# Side-chain requirements for a minibinder against a flavodoxin-like protein

A loop phenylalanine, approached by all three helices of the starting minibinder, is the most distinctive residue of the site studied here. The target is a flavodoxin-like domain-containing protein from Pediococcus. Every structure and binding outcome below is computed, and none has been measured.

Target sequence: MAKKVLIATYSRTGTTAKVAKALYELLPDADRFTIEVAPGIFSEEMTEVSEQATKQTETGNFPPLSKAIPNVSLYDLILVGSPVWNGAPATPIHSFLTDLQGYQGVVAPFYTFGGDPGIFEKTFKEWAGDLQVKAGHGGEKDLAAWVDELVK

Starting binder sequence: SILEEVEDYIDEADREGKNSKDVFLELLEILVAIKDFISKKEKKEIEDYLFDTFGVVISKYLQ

This is the structural model for those sequences.
């Protein structure tokens, strides 16, 4: 029986969208969700975005999503796409994972370049709380093999 | 454009399985060496792309 997959992606400048597009081709029947926060939450300047993300993380005041997550009870797997901010996931990912609490399936992150660029997967696992987390993937190299492991 | 060359370099490095930190440092060295030939607009675009890709702010190095 084929797994039901949701691909949920946050992208500020389109870099994460390249990896997401490759996933859509590998999983054409997967549902898609765009992770969004309200306009004006993040500056147009990346220096300020970096500082905003640090402050949000330090204070625990993560930005709420502007769009409610769908009913996820039917999905076996949720792939969560993020840019890399200060070596970690973008802070809207924390808000998504918070709203996702109670989901019984597997989550796994994907991001913009090969290898873990710092504390990304550790931070993702910490933010995921009680969710069942599997190893993520950076970039497009060997993406199909990673997907195959998750869906078999 | 220089941004397109940066994007292509990153895509090729990803395909080759190169280490993220090594690729970032290689790009930074090149960009600093040619910074006087990069427009202000394209500097911002490159800085944005590298921040979202590698998570590092480089604006002070391209001043």
């Amino acid at each position: 029986m084929a797994k039901k997959v949701l691909i949920a992606t946050y992208s500020r400048t389109g870099t994460t969208a390249k990896v997401a597009k490759a996933l859509y081709e590998l999983l054409p029947d997967a549902d898609r969700f765009t992770i969004e926060v309200a306009p004006g939450i993040f500056s147009e300047e990346m220096t300020e975005v970096s500082e905003q993300a640090t402050k949000q993380t330090e204070t625990g005041n993560f930005p709420p999503l502007s769009k409610a997550i769908p009913n996820v009870s039917l999905y076996d797997l949720i792939l969560v796409g993020s840019p890399v901010w200060n070596g970690a996931p973008a802070t809207p990912i924390h808000s998504f994972l918070t709203d996702l609490q109670g989901y019984q399936g597997v989550v796994a992150p994907f991001y913009t370049f090969g290898g873990d660029p710092g504390i990304f997967e550790k931070t993702f696992k910490e933010w995921a709380g009680d969710l069942q987390v599997k190893a993520g993937h950076g970039g497009e190299k060997d993406l199909a093999a990673w997907v195959d492991e998750l869906v078999k | 454009s220089i941004l397109e060359e940066v994007e292509d370099y990153i895509d090729e490095a990803d395909r080759e399985g190169k280490n993220s930190k090594d690729v970032f440092l290689e790009l930074l060295e090149i960009l600093v060496a040619i910074k006087d030939f990069i427009s202000k607009k394209e500097k911002k675009e490159i800085e944005d792309y590298l921040f979202d890709t590698f998570g590092v702010v480089i604006s002070k190095y391209l001043q």

The phenylalanine is target F113, and binder I10, A13, D14, S20, V23 and F54 gather around it. Binder helix 3 and the loop after it also meet the target loops bearing R12 and W85 and the helix bearing M46. Each candidate is made from the running best, initially the starting design, and compared with it. Edited positions always belong to the binder.

## 1. Positions 15, 51 and 57

Carrying R to Q at position 15, F to H at 51 and V to I at 57, the binder is predicted to attach less firmly. No reliable pose emerges. In helix 3, F51 originally rests against target M46, V49, S50 and W85, a largely nonpolar patch that may suit histidine poorly, although the edits cannot be separated.

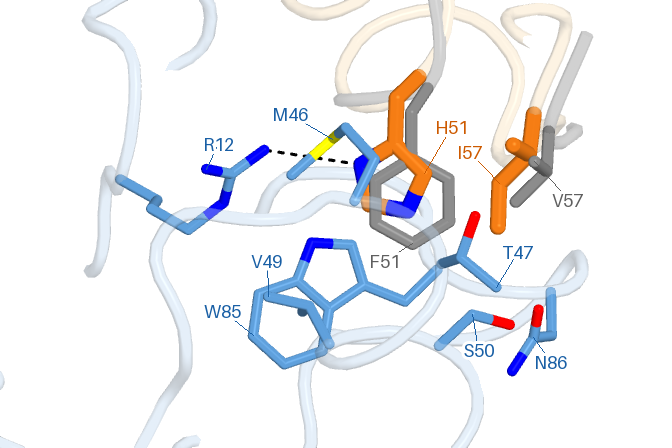
F to H at position 51 and V to I at 57, with old side chains gray, new ones orange, and target residues including M46, T47 and W85 blue. The close-ups each come from a single predicted structure, whose polar contacts are dashed; a bond that most other predictions lack is treated as absent in the text.

## 2. Positions 14, 48 and 55

Combining D to G at position 14, D to A at 48 and G to S at 55 reduces predicted affinity. The pose is uncertain, but alanine cannot keep the salt bridge from D48 to target R12, and glycine gives up side-chain packing on target F113. Serine may also strain the loop where G55 forms backbone hydrogen bonds with target V84 and N86.

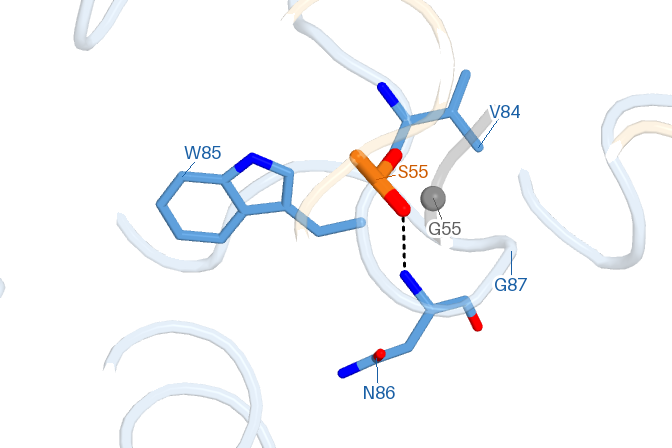
G to S at position 55, beside target V84, W85, N86 and G87.

## 3. Positions 15, 47 and 54

With R to S at position 15, E to Y at 47 and F to Y at 54, modelled engagement is far worse than for the running best. In helix 3, E47 originally lies against target M46 and F54 against target F113. The tyrosines may fit poorly, but without a dependable structure the cause stays open.

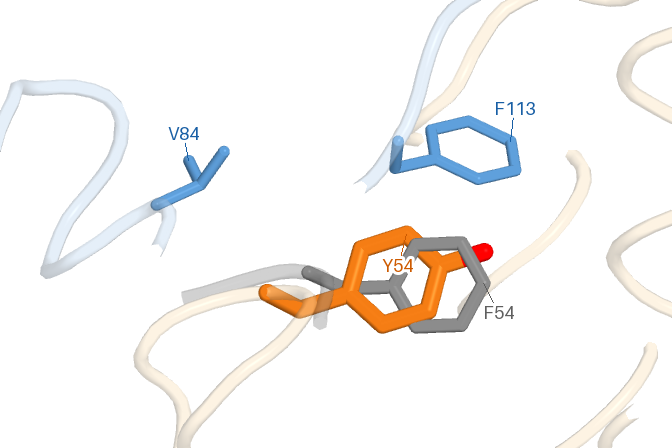
F to Y at position 54, with target V84 and F113.

## 4. Positions 20, 23 and 47

Against the running best, the candidate with S to A at position 20, V to I at 23 and E to P at 47 is predicted to bind much more weakly. It cannot be placed with confidence. Proline plausibly distorts helix 3, while both helix 2 edits alter residues that touch target F113.

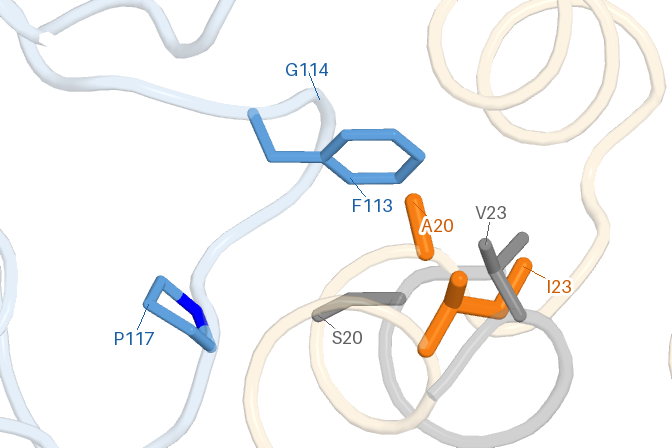
S to A at position 20 and V to I at 23, laid onto the earlier pose near target F113, G114 and P117.

## 5. Position 53

Carrying T to N at position 53, the binder is expected to attach less firmly. T53, in helix 3, hydrogen-bonds to target T112 through its backbone, which asparagine could also do. The new pose is unresolved, but a more polar side chain lacking threonine's methyl group may be unwelcome here.

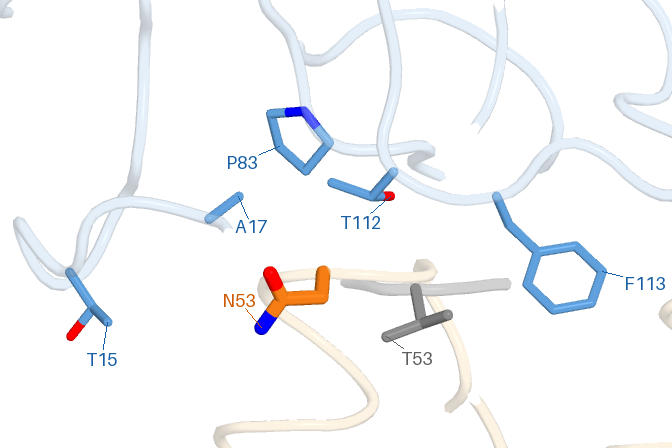
T to N at position 53, among target T15, P83, T112 and F113.

## 6. Position 54

The edit F to E at position 54 sharply reduces computed affinity. An aromatic ring in helix 3 that lies against target F113 gives way to a carboxylate, and no trustworthy pose remains. Lost nonpolar packing and the cost of burying a charge are likely explanations.

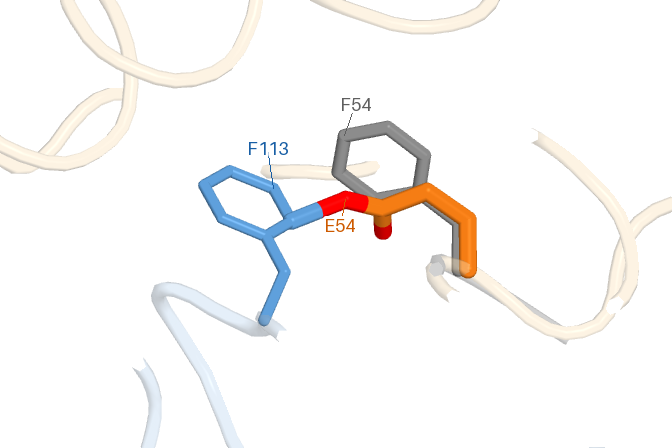
F to E at position 54, next to target F113.

## 7. Positions 14 and 52

With D to E at both positions 14 and 52, the target is predicted to be engaged less well. D52 in helix 3 originally forms a salt bridge with target R12 and hydrogen bonds with target T13 and W85. An extra methylene could upset this arrangement, though the pose is uncertain and neither edit is isolated.

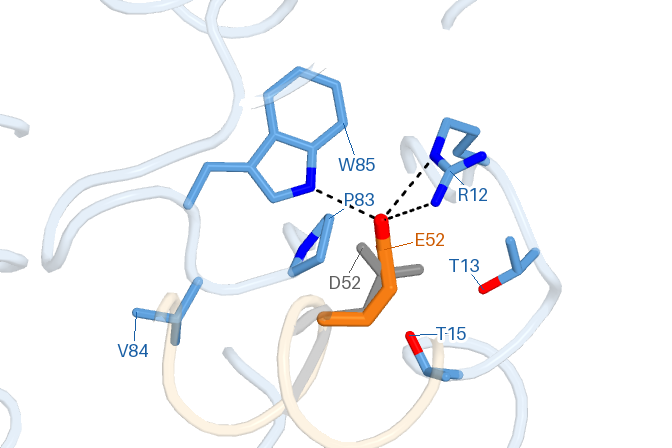
D to E at position 52, with target R12, T13, P83 and W85.

## 8. Positions 14, 47 and 54

Relative to the running best, D to T at position 14, E to K at 47 and F to Y at 54 give weaker predicted binding. D14 in helix 1 hydrogen-bonds to the backbone of target G114 and E140, which threonine may not reach. With no firm pose, the edits facing target M46 and F113 remain equally suspect.

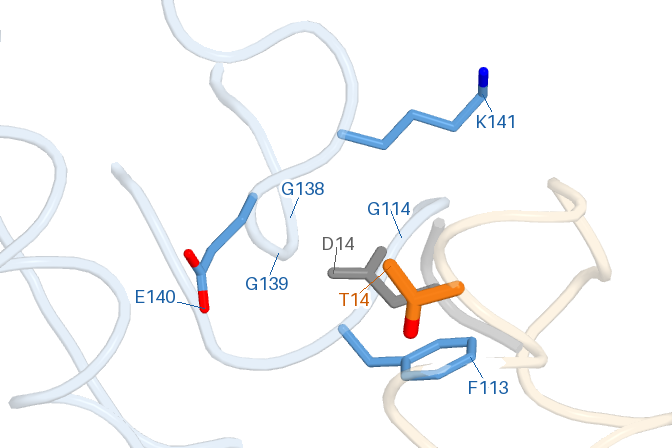
D to T at position 14, laid onto the earlier pose near target F113, G114 and E140.

## 9. Positions 7, 15 and 54

Carrying E to M at position 7, R to T at 15 and F to H at 54, the binder is modelled as attaching less firmly. In helix 1, E7 and R15 only graze target K18 and K141, respectively. A more polar ring against target F113 is therefore a plausible cause, although no reliable structure confirms it.

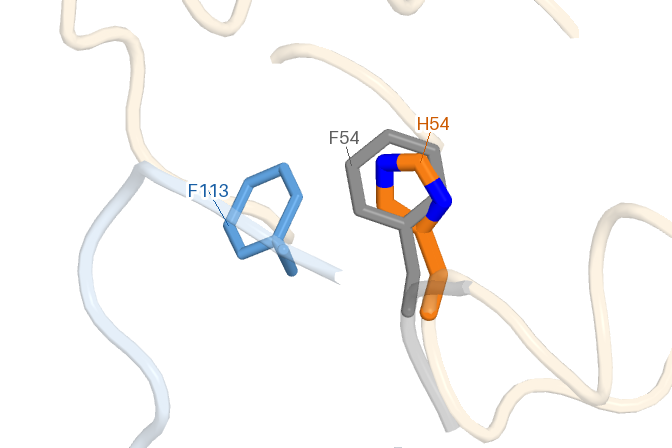
F to H at position 54, beside target F113.

## 10. Positions 14 and 53

Together, D to E at position 14 and T to V at 53 greatly enhance predicted affinity, and this candidate becomes the running best. E14 retains the contacts with target F113 and E140, trades a hydrogen bond to the G114 backbone for one to the K141 backbone, and lies against G139 and K141. Its extra length appears to suit that loop.

V53 keeps the bond to target T112, adds packing on T15 and forms a backbone hydrogen bond with G114. Valine resembles threonine in shape but is nonpolar, a preference consistent with the asparagine result. Elsewhere, binder F54 gains contact with target G114, while binder A13 leaves target F113 and binder D52 leaves target T15. Neither edit can take sole credit.

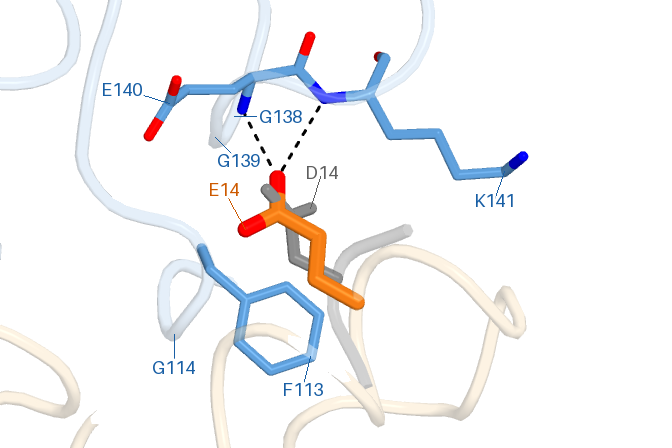
D to E at position 14, with target F113, G114 and G138 through K141.

## 11. Positions 10, 57 and 59

With I to V at position 10, V to D at 57 and S to A at 59, predicted engagement improves, and all three edits are carried forward. In the loop after helix 3, V57 touches target T47, whereas D57 also reaches M46 and hydrogen-bonds to T47. That bond may explain the gain, though it is not tested alone. V10 in helix 1 still meets target F113, and position 59 stays marginal.

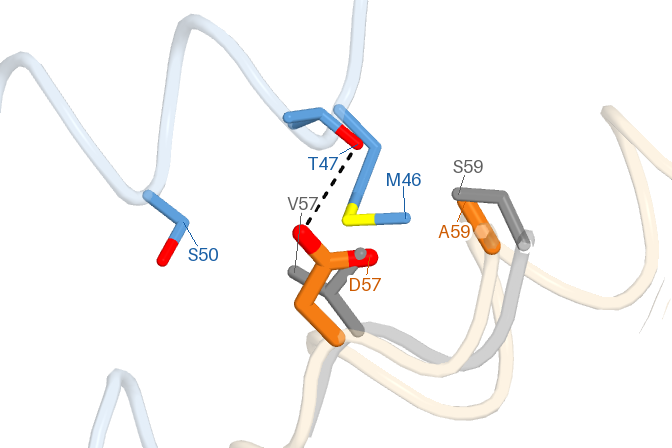
V to D at position 57 and S to A at 59, near target M46, T47 and S50.

## 12. Position 51

Compared with the running best, F to I at position 51 gives far weaker modelled binding. Phenylalanine spans target M46, S50 and W85, but isoleucine reaches only M46, suggesting that the patch needs a broad ring. Binder K44, E47 and D48 also lose their respective contacts with target E44, M46 and R12. New contacts from binder D52 to target T15 and binder V56 to target M46 apparently do not compensate.

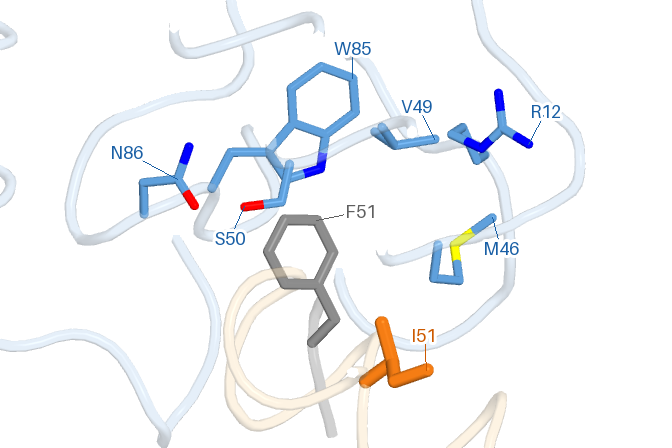
F to I at position 51, facing target M46, S50 and W85.

## 13. Positions 52 and 57

Carrying D to L at position 52 and D to G at 57, the binder is predicted to attach far less firmly. No convincing pose is found. Leucine cannot reproduce the polar side-chain bonds to target R12, T13 and W85, and glycine removes the side chain that bonds to target T47. Both losses may contribute.

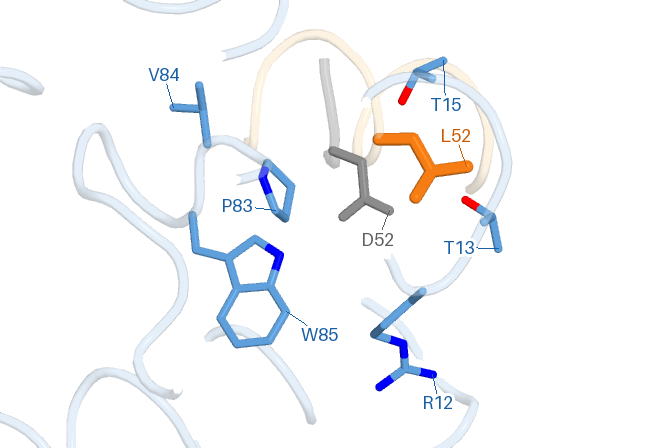
D to L at position 52, among target R12, T13 and W85.

## 14. Position 44

The edit K to L at position 44 lowers expected affinity. K44 in helix 3 hydrogen-bonds to the backbone of target E44, whereas leucine finds no lasting partner. Binder E14 also comes up against the like-charged target E140, so repulsion may add to the lost bond.

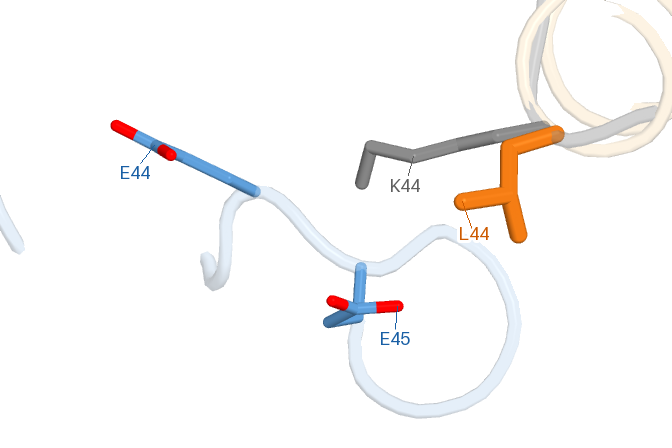
K to L at position 44, near target E44 and E45.

## 15. Positions 11, 47 and 58

With D to E at position 11, E to Y at 47 and I to T at 58, computed engagement is worse than for the running best. Position 11 in helix 1 keeps its salt bridge to target K18, position 47 still rests on target M46, and loop position 58 still only brushes it. These contacts do not explain the decline.

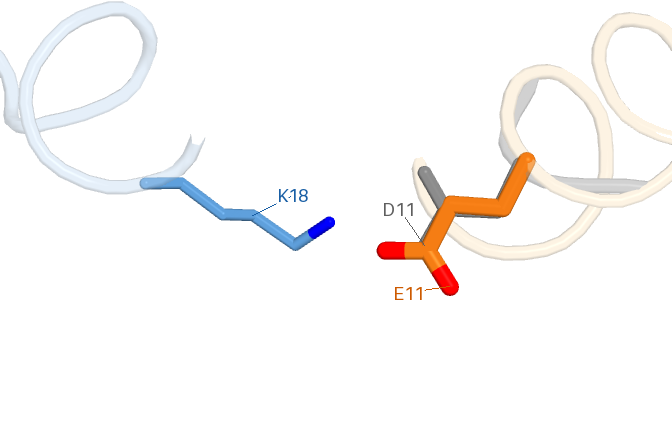
D to E at position 11, with target K18.

## 16. Position 15

Set against the running best, the candidate with R to E at position 15 is predicted to bind tighter, and it takes over that role. Both side chains sit in helix 1 at the fringe of target K141, so direct contacts do not account for the gain. Replacing a positive charge with a negative one near this lysine plausibly improves longer-range electrostatics.

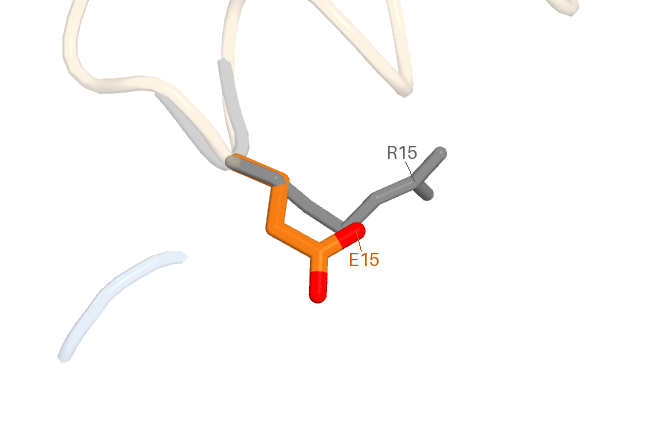
R to E at position 15, with no target residue close enough to be drawn.

## 17. Positions 20, 48 and 52

Carrying S to P at position 20, D to N at 48 and D to E at 52, the binder is expected to attach much less firmly. N48 makes a hydrogen bond to target R12 in place of a salt bridge. E52 keeps its own bridge and adds packing on target T15 and W85, but loses the hydrogen bonds to T13. P20 still touches target F113 and G114, and binder F51 gains target V49. The polar losses seem to outweigh the added packing, though no edit is isolated.

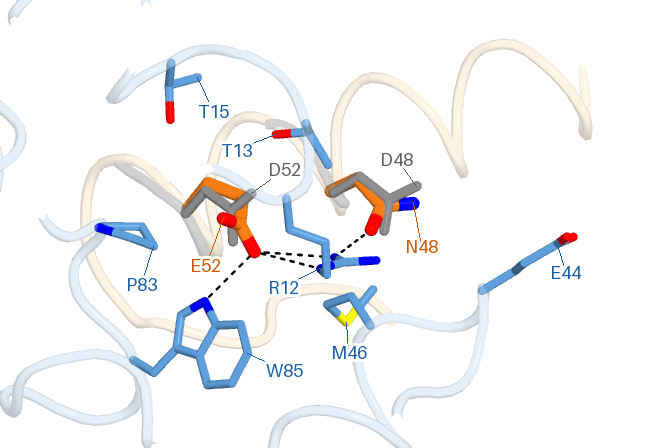
D to E at position 52 and D to N at 48, with target R12, T13, T15 and W85.

## 18. Position 14

The edit E to Y at position 14 greatly reduces predicted affinity. The resulting pose is uncertain, but a bulky neutral ring probably cannot replace the carboxylate's hydrogen bonds to the backbone of target E140 and K141.

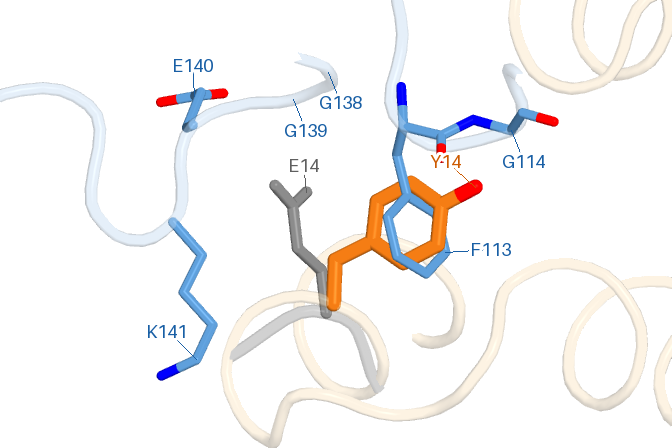
E to Y at position 14, laid onto the earlier pose near target F113, E140 and K141.

## The resulting design and what the target favors

Candidate 16 is the overall best, with far stronger predicted binding than the start. It carries I to V at position 10, D to E at 14, R to E at 15, T to V at 53, V to D at 57 and S to A at 59.

Final binder sequence: SILEEVEDYVDEAEEEGKNSKDVFLELLEILVAIKDFISKKEKKEIEDYLFDVFGVDIAKYLQ

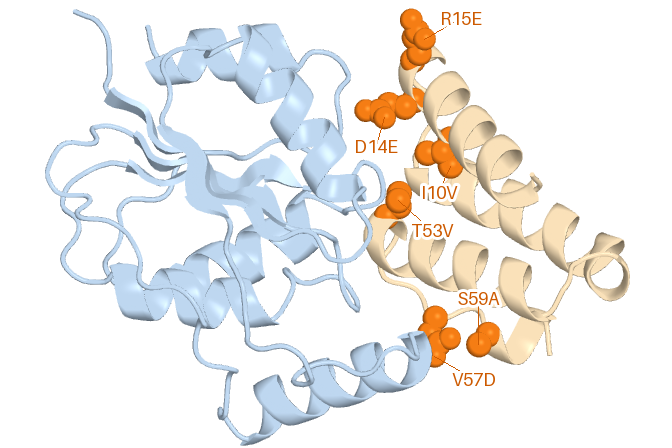
The final complex, with the target pale blue, the binder pale orange and side chains that differ from the start as orange spheres.

The predictions favor an interface centred on the end of binder helix 3: phenylalanine at 51 against target M46 and W85, a short acid at 52 for R12 and T13, a small nonpolar residue at 53 against T15, and phenylalanine at 54 against F113. Binder G55 continues the backbone bonding, while binder V10, S20 and V23 complete the packing around target F113.

Around this core, they favor glutamate at 14 (together with valine at 53) and at 15 near target K141, aspartate at 48 for R12 and at 57 for T47, and lysine at 44, which pairs with target E45 in the final model. Binder D11 and K21 add salt bridges to target K18 and D116. They disfavor losing the ring at 51 or 54, asparagine at 53, tyrosine at 14 and leucine at 44. On the weaker evidence of combined edits, they also discourage replacing binder D48, D52 or G55, or placing proline in the helices.